Designing a minibinder against a DUF4240 protein

A lone cysteine sits among the aromatic side chains of the binding site, on a surface otherwise dominated by aspartate and glutamate. The target is a DUF4240 domain-containing protein from Actinomycetes, and its partner is an 82-residue helical minibinder. All structures and binding effects here are computed, not measured.

Target sequence: MDETGFWQLVDDARDAAAGDPEEQAEALVERLLRLTPDEVVDFARQFEARFQRAYTVELWGAAYLLLGGASEDGFDYFRCWLIGQGRDVFEGAVHQPDELAELVPDFDEDEDGDGEELGYAADEAYERLTGLPLPDLGVRQPPVAAGPSFDFADGAAMAARYPRLWELYGD

Starting binder sequence: YQEFFDSLTPTRQRLFLALLASTPGGPDDDDVRREVRRFRRALERYAGDDDEELTEVFARRLYFRRIFNARRNGTYREFLRR

This is the structural model for those sequences.
Amino acid sequence: MDETGFWQLVDDARDAAAGDPEEQAEALVERLLRLTPDEVVDFARQFEARFQRAYTVELWGAAYLLLGGASEDGFDYFRCWLIGQGRDVFEGAVHQPDELAELVPDFDEDEDGDGEELGYAADEAYERLTGLPLPDLGVRQPPVAAGPSFDFADGAAMAARYPRLWELYGD
Amino acid sequence: YQEFFDSLTPTRQRLFLALLASTPGGPDDDDVRREVRRFRRALERYAGDDDEELTEVFARRLYFRRIFNARRNGTYREFLRR
């Protein structure tokens, strides 16, 4: 499956879900079940590549502002959710995280930013198709997020790095 | 958190504690806030006259969360051997 096919599956699942990440994950699994097991593995590899590319300190700081705090687990699930938002939102946010203020202007921490079930949709689909766990993809997450670290609790630093997000979510 | 936890039946308390325990190194305040929110939503969707459906939902979530964590911390091959 190529990149266009990957994003089409993500987009179709999102459109079916009307903005609920859990429903999007269910819709994604239903669509993955229509594929061969090898195509599900291809989807999982493309998901993983984007998940790893988003593992940056700059994006984590933005997630911290949007969510009112983000542990490493919280950031993992935020990155899954971000992939679920589609190519333009994902690429824009990874490139310039402060643009999330414009890319997702109606963000609500009670409804958005938690895509845990999207993170294992391919595992679920693969097990239902084959009766076996998804194979090891051979990808290891780096031990630390890319980029220089800084204190997300430092309001002055956060306001300077994320002026648009700080205006909306800073405190 | 304590008021939310105390409002749960014993079965639901055990399920919620299992979710918190799935966080490596113990959950911080942000993790607890997230898990409370998620558990409330699951109660709205799956709770019925008994906790059978709720228990099945959380067993599946805990299973796949372990897979997700194993991929992220580099232990997935060991998980597969089980």
């Amino acid at each position: 499956m190529d990149e266009t096919g990957f994003w089409q599956l993500v987009d179709d699942a999102r459109d079916a879900a009307a903005g609920d990440p859990e429903e999007q994950a269910e819709a994604l699994v239903e669509r993955l079940l229509r594929l061969t097991p090898d195509e599900v593995v291809d989807f999982a590899r493309q998901f993983e590549a984007r998940f790893q590319r988003a593992y940056t300190v700059e994006l984590w700081g933005a997630a911290y502002l949007l969510l009112g705090g983000a542990s490493e687990d919280g950031f993992d699930y935020f990155r899954c959710w971000l992939i679920g938002q589609g190519r333009d939102v994902f690429e824009g946010a990874v490139h310039q995280p402060d643009e999330l203020a414009e890319l997702v202007p109606d963000f609500d921490e009670d409804e958005d930013g938690d895509g845990e079930e999207l993170g294992y949709a391919a595992d679920e689909a693969y097990e239902r198709l084959t009766g076996l766990p998804l194979p090891d993809l051979g990808v290891r997450q780096p031990p630390v997020a890319a980029g220089p670290s800084f204190d997300f609790a430092d309001g002055a630093a956060m306001a300077a790095r994320y002026p648009r997000l700080w205006e909306l979510y800073g405190d | 958190y304590q008021e939310f936890f105390d409002s749960l039946t014993p079965t639901r308390q055990r399920l919620f504690l299992a979710l918190l325990a799935s966080t490596p190194g113990g959950p911080d305040d942000d993790d607890v806030r997230r898990e409370v929110r998620r558990f409330r939503r699951a109660l709205e969707r799956y709770a019925g006259d008994d906790d059978e459906e709720l228990t099945e939902v959380f067993a599946r979530r805990l299973y796949f969360r372990r897979i997700f964590n194993a991929r992220r911390n580099g232990t997935y091959r060991e998980f597969l051997r089980r």

The binder meets the target through helices 3, 4 and 5. Each candidate makes substitutions in the reference, the best binder so far, and is compared with it. Substitutions carry forward only when a candidate becomes the reference.

Y63K replaces a helix 4 tyrosine that rests against target E127 and hydrogen-bonds to it. The substitution is predicted to be tolerated, with no gain. Lysine forms a salt bridge to the same glutamate, so one polar interaction probably stands in for another.

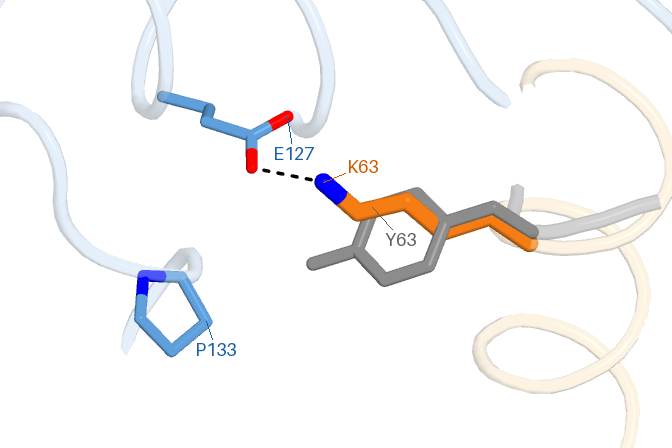
Y63K beside target E127 and P133, with the old side chain gray, the new one orange and target residues blue. These views use one predicted model apiece and draw its polar contacts as dashes; the text counts only contacts that most of the models share.

R77M/L80M alters helix 5, where the arginine pairs with target D136 and the leucine touches target P133 and D136. This candidate is predicted to bind about as well as the reference. Binder M77 still contacts target D136, and binder M80 retains target P133. The lost salt bridge may be dispensable, or offset by new helix 4 contacts.

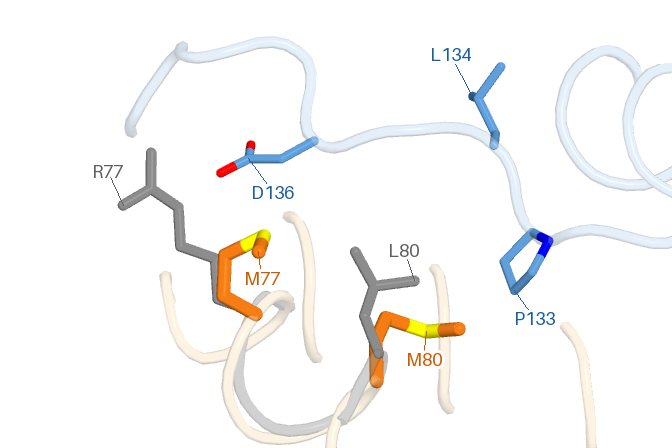
R77M/L80M near target P133, L134 and D136.

R34H/F68Y changes a helix 3 arginine lying against target Y77 and D114, and a helix 4 phenylalanine nestled among target F51, D76, Y77, C80 and G119. Together they are predicted to weaken binding. Histidine keeps the arginine's neighbors, while tyrosine hydrogen-bonds to target D76 and touches Y120, leaving the rest of the pocket. The hydroxyl may suit that pocket poorly, though losing the arginine's charge could also matter.

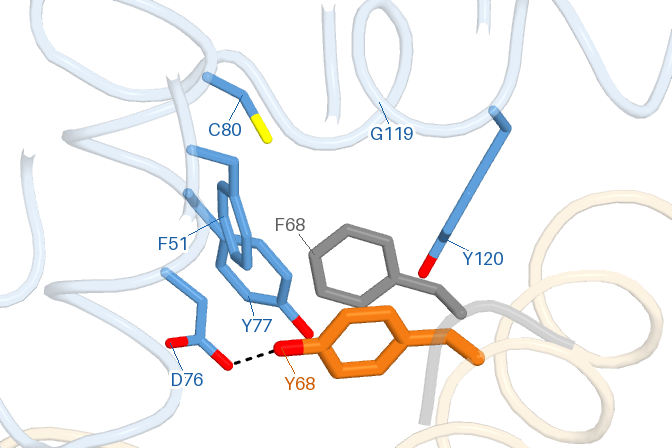
F68Y among target F51, D76, Y77, C80 and Y120.

R33E/R37Q acts on helix 3. Binder R33 hydrogen-bonds to the backbone of target L67 and G68 and pairs with E109, while binder R37 leans on target D110. The pair is predicted to be damaging. The glutamate finds no lasting partner, and the glutamine only grazes target D110. Charge reversal beside an acidic loop is a plausible cause, but neither substitution is tested alone.

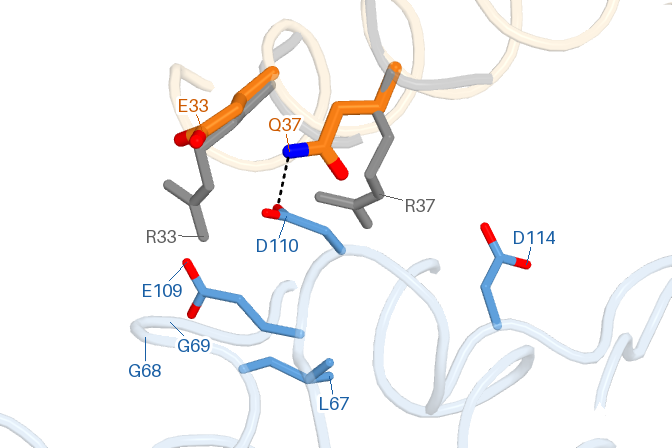
R33E/R37Q with target L67, G68, E109 and D110.

F64I/I67P replaces a helix 4 phenylalanine lying across target Y120, D123 and E124, and an isoleucine that brushes target D123 and E127. Predicted binding is essentially unchanged. Both new side chains touch target Y120, and binder I64 also reaches target E117. Proline usually strains a helix, and the contacts do not explain why it is tolerated here.

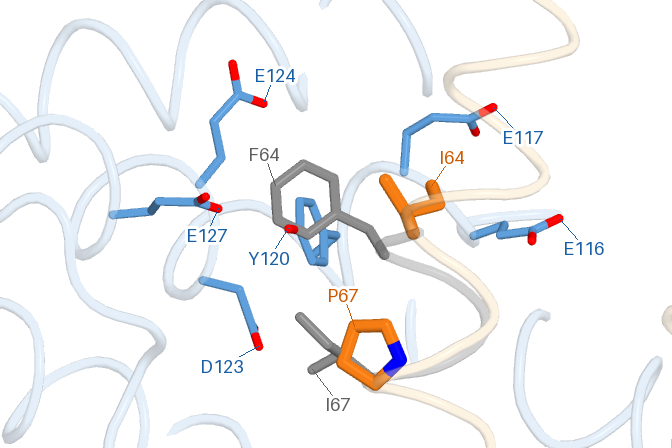
F64I/I67P near target E117, Y120, D123 and E124.

N69R lengthens a helix 4 residue that has only faint contact with target Y77. It is predicted to be harmless but no better. The arginine gains a salt bridge to target D73, whose benefit may be canceled by the cost of desolvating and ordering a flexible side chain.

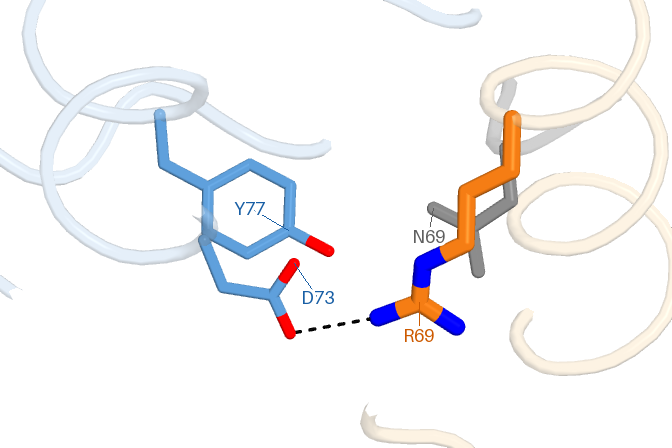
N69R beside target D73 and Y77.

R60S/Y76M removes a helix 4 arginine paired with target E124, and a helix 5 tyrosine that hydrogen-bonds to the target L134 backbone and touches D136. The candidate is predicted to bind much like the reference. Serine makes no steady contact and methionine only skims target D136, suggesting that neither original interaction is essential.

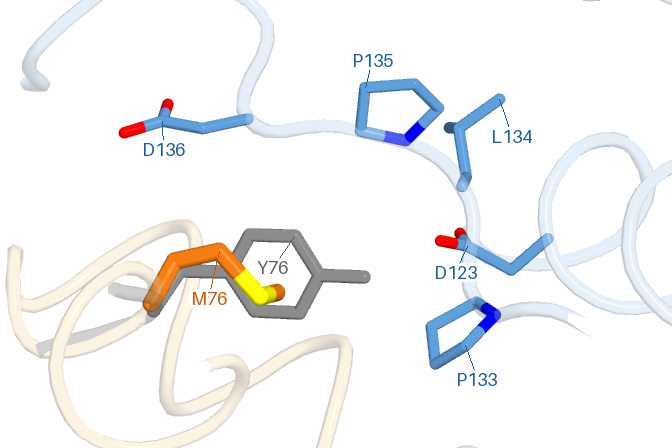
Y76M near target P133, L134, P135 and D136.

T23D/R60L changes a loop threonine just within reach of target D73, along with the arginine paired with target E124. This combination is predicted to bind worse. Leucine loses the target, and aspartate puts a negative charge close to target D73. Since the candidate containing R60S tolerates losing the same salt bridge, repulsion is the likelier explanation, although a cost from leucine remains possible.

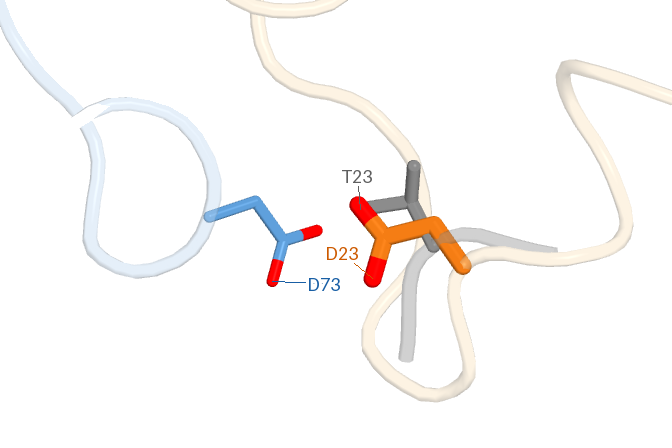
T23D beside target D73.

R38K shortens a helix 3 side chain that forms salt bridges with target D114, E116 and E117. It is predicted to strengthen binding, and the candidate becomes the reference. Lysine settles against target D114 and pairs with both it and E116, while binder R60 takes over target E117. The binder's positive charges may now be better shared across this acidic patch.

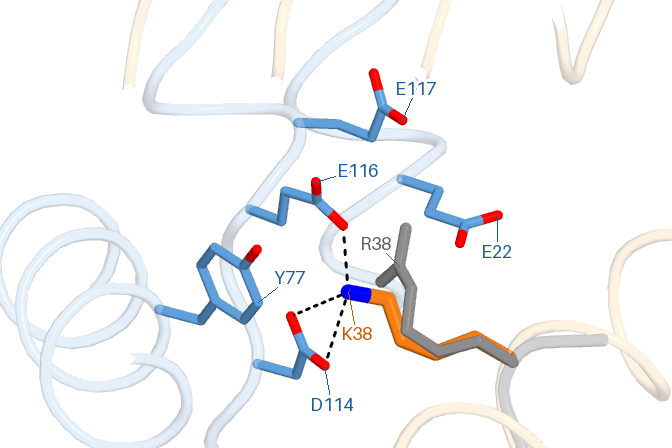
R38K with target D114, E116 and E117.

R72Y replaces a helix 4 arginine that, in the new reference, pairs with target D73 and D76. The substitution is predicted to be harmful. Tyrosine instead hydrogen-bonds to target E48 and lies against F51 and Q141. These contacts apparently fail to repay the combined cost of losing the salt bridges and accommodating a rigid ring.

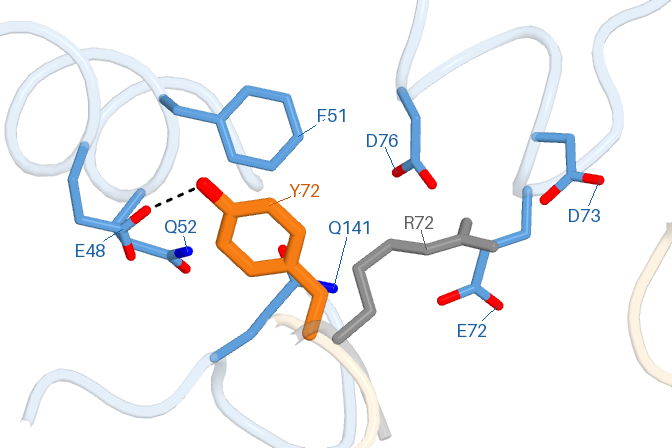
R72Y among target E48, F51, D73, D76 and Q141.

P24S/F64Y changes a loop proline that lightly touches target D73, and the helix 4 phenylalanine over target Y120, D123 and E124. The candidate is predicted to bind better and becomes the reference, with R38K retained. Serine hydrogen-bonds to target D73 through both side chain and backbone, offering donors that proline lacks. Tyrosine preserves the ring contacts and adds a hydrogen bond to target E127, while binder R34 gains one to target S71. Either substitution, or both, could be responsible.

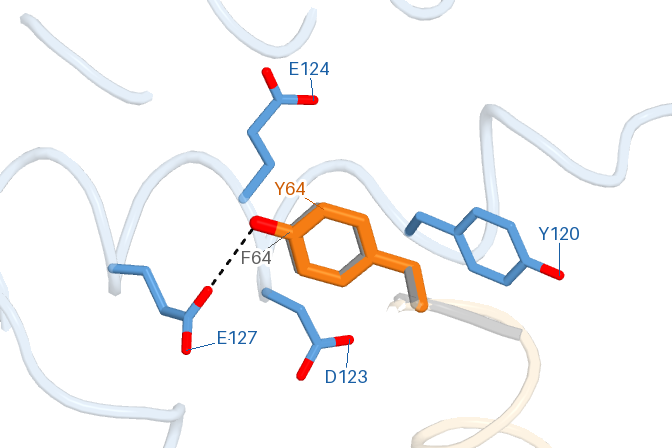
F64Y with target Y120, D123, E124 and E127.

R60K/R71K exchanges helix 4 arginines, the first paired with target E117 and E124, the second with target D123. The exchange is predicted to be tolerated, without improvement. The lysines keep the bridges to target E124 and D123, though position 60 lets go of target E117. A simple positive charge seems adequate in both places.

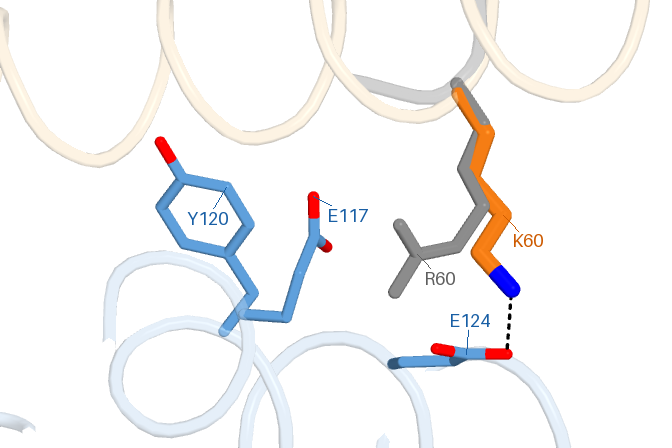
R60K near target E117, Y120 and E124.

F79W enlarges a helix 5 residue with no persistent target contact. Binding is predicted to stay about the same. Tryptophan reaches target P133, but this contact at the rim is probably too peripheral to matter.

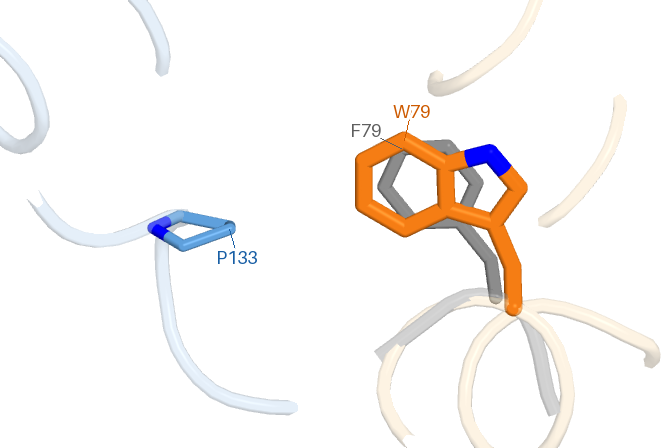
F79W beside target P133.

R72Q replaces the arginine that pairs with target D73 and D76 and now also touches Q141. This substitution is predicted to be harmless, with no advantage. Glutamine hydrogen-bonds to target E48 and Q52 and contacts F51. The salt bridges therefore look replaceable, and the R72Y result may reflect ring bulk, although the two candidates come from different references.

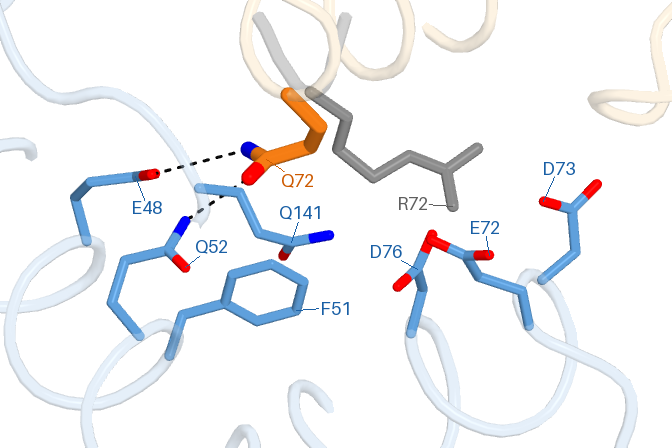
R72Q among target E48, F51, Q52, D73 and D76.

T23V swaps a hydroxyl for a methyl on the loop residue that grazes target D73. It is predicted to have little effect on binding. Valine stays just as marginal a contact, consistent with charge, more than the missing hydroxyl, being the difficulty in the T23D candidate.

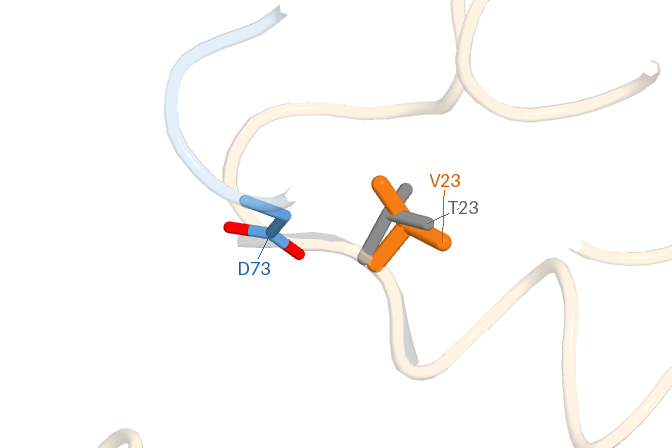
T23V beside target D73.

R71K, now alone, changes the helix 4 partner of target D123. The candidate is predicted to bind neither better nor worse. Lysine preserves the salt bridge, which seems sufficient even though binder Y64 loses its hydrogen bond to target E127 and binder R72 trades target D73 for E48.

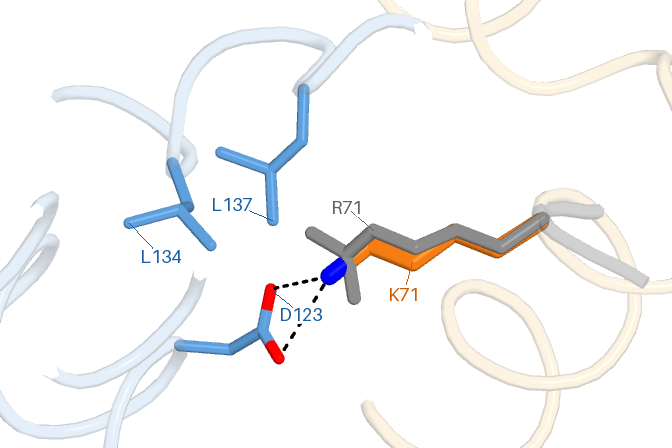
R71K with target D123, L134 and L137.

R34K/L80E changes the helix 3 arginine that now hydrogen-bonds to target S71 and lies along D73, G74 and Y77, plus the helix 5 leucine against target P133 and D136. The pair is predicted to weaken binding greatly. Lysine merely brushes target L67 and G74, and glutamate holds no stable contact. Lysine may miss the broad, flat guanidinium group, and target D136 may repel the glutamate; their shares cannot be separated.

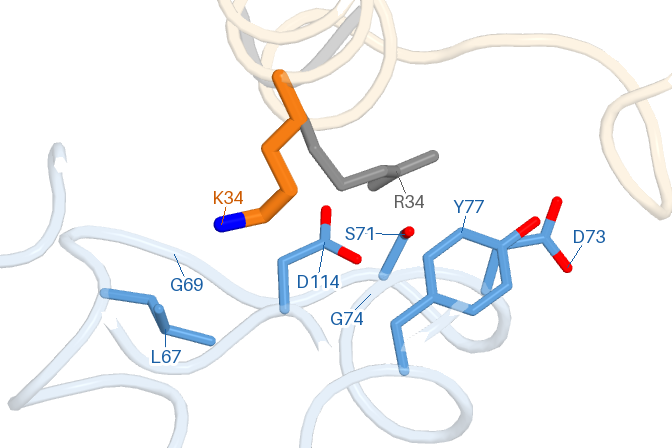
R34K near target L67, S71, D73, G74 and Y77.

F68L shrinks the helix 4 side chain seated among target F51, D76, C80 and Y120. It is predicted to be damaging. Of those neighbors, leucine retains only target Y120. Hydrophobicity alone appears insufficient, and the pocket probably needs the reach of the phenyl ring.

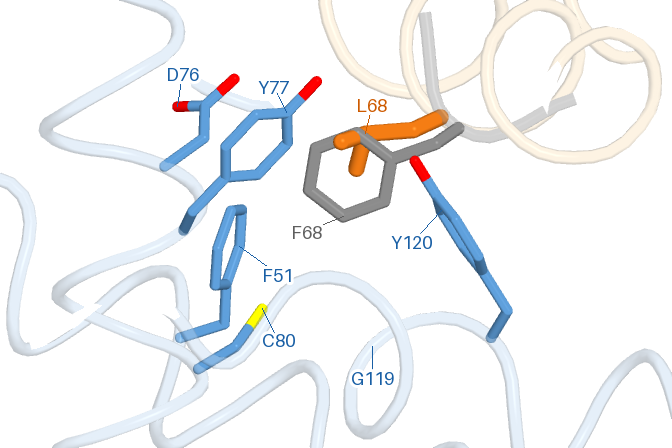
F68L among target F51, D76, C80 and Y120.

The best design overall carries P24S/R38K/F64Y. It is predicted to bind far better than the starting binder, and its interface is modeled with confidence.

Final binder sequence: YQEFFDSLTPTRQRLFLALLASTSGGPDDDDVRREVRKFRRALERYAGDDDEELTEVFARRLYYRRIFNARRNGTYREFLRR

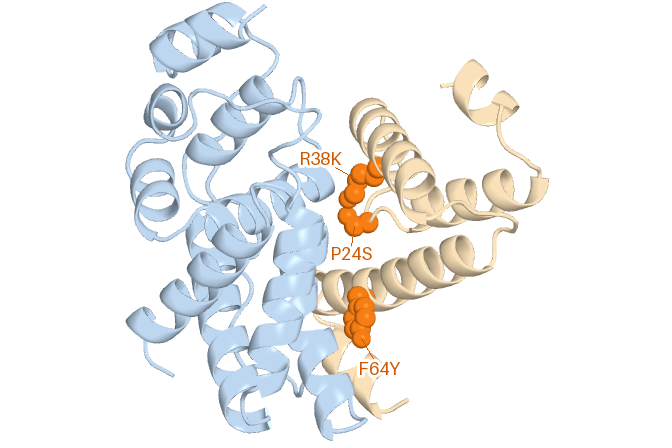
The final complex, with the target pale blue, the binder pale orange and the P24S/R38K/F64Y side chains as orange spheres.

The predictions favor a positively charged binder face around an aromatic center. On helix 4, binder position 68 prefers phenylalanine in the pocket by target F51 and C80. On helix 3, lysine is preferred at 38, facing target D114 and E116. Arginine looks worth keeping at binder positions 33, 34 and 37, though that evidence comes from paired substitutions. Binder S24 and Y64 are favored together, donating hydrogen bonds to target D73 and E127.

Binder positions 60, 63, 71, 76 and 77 appear more permissive, and extra contacts from 69 or 79 bring no predicted gain. The predictions argue against leucine at 68 and tyrosine at 72. More tentatively, they discourage tyrosine at 68 and acidic side chains at 23, 33 and 80, where the binder faces the target's own carboxylates.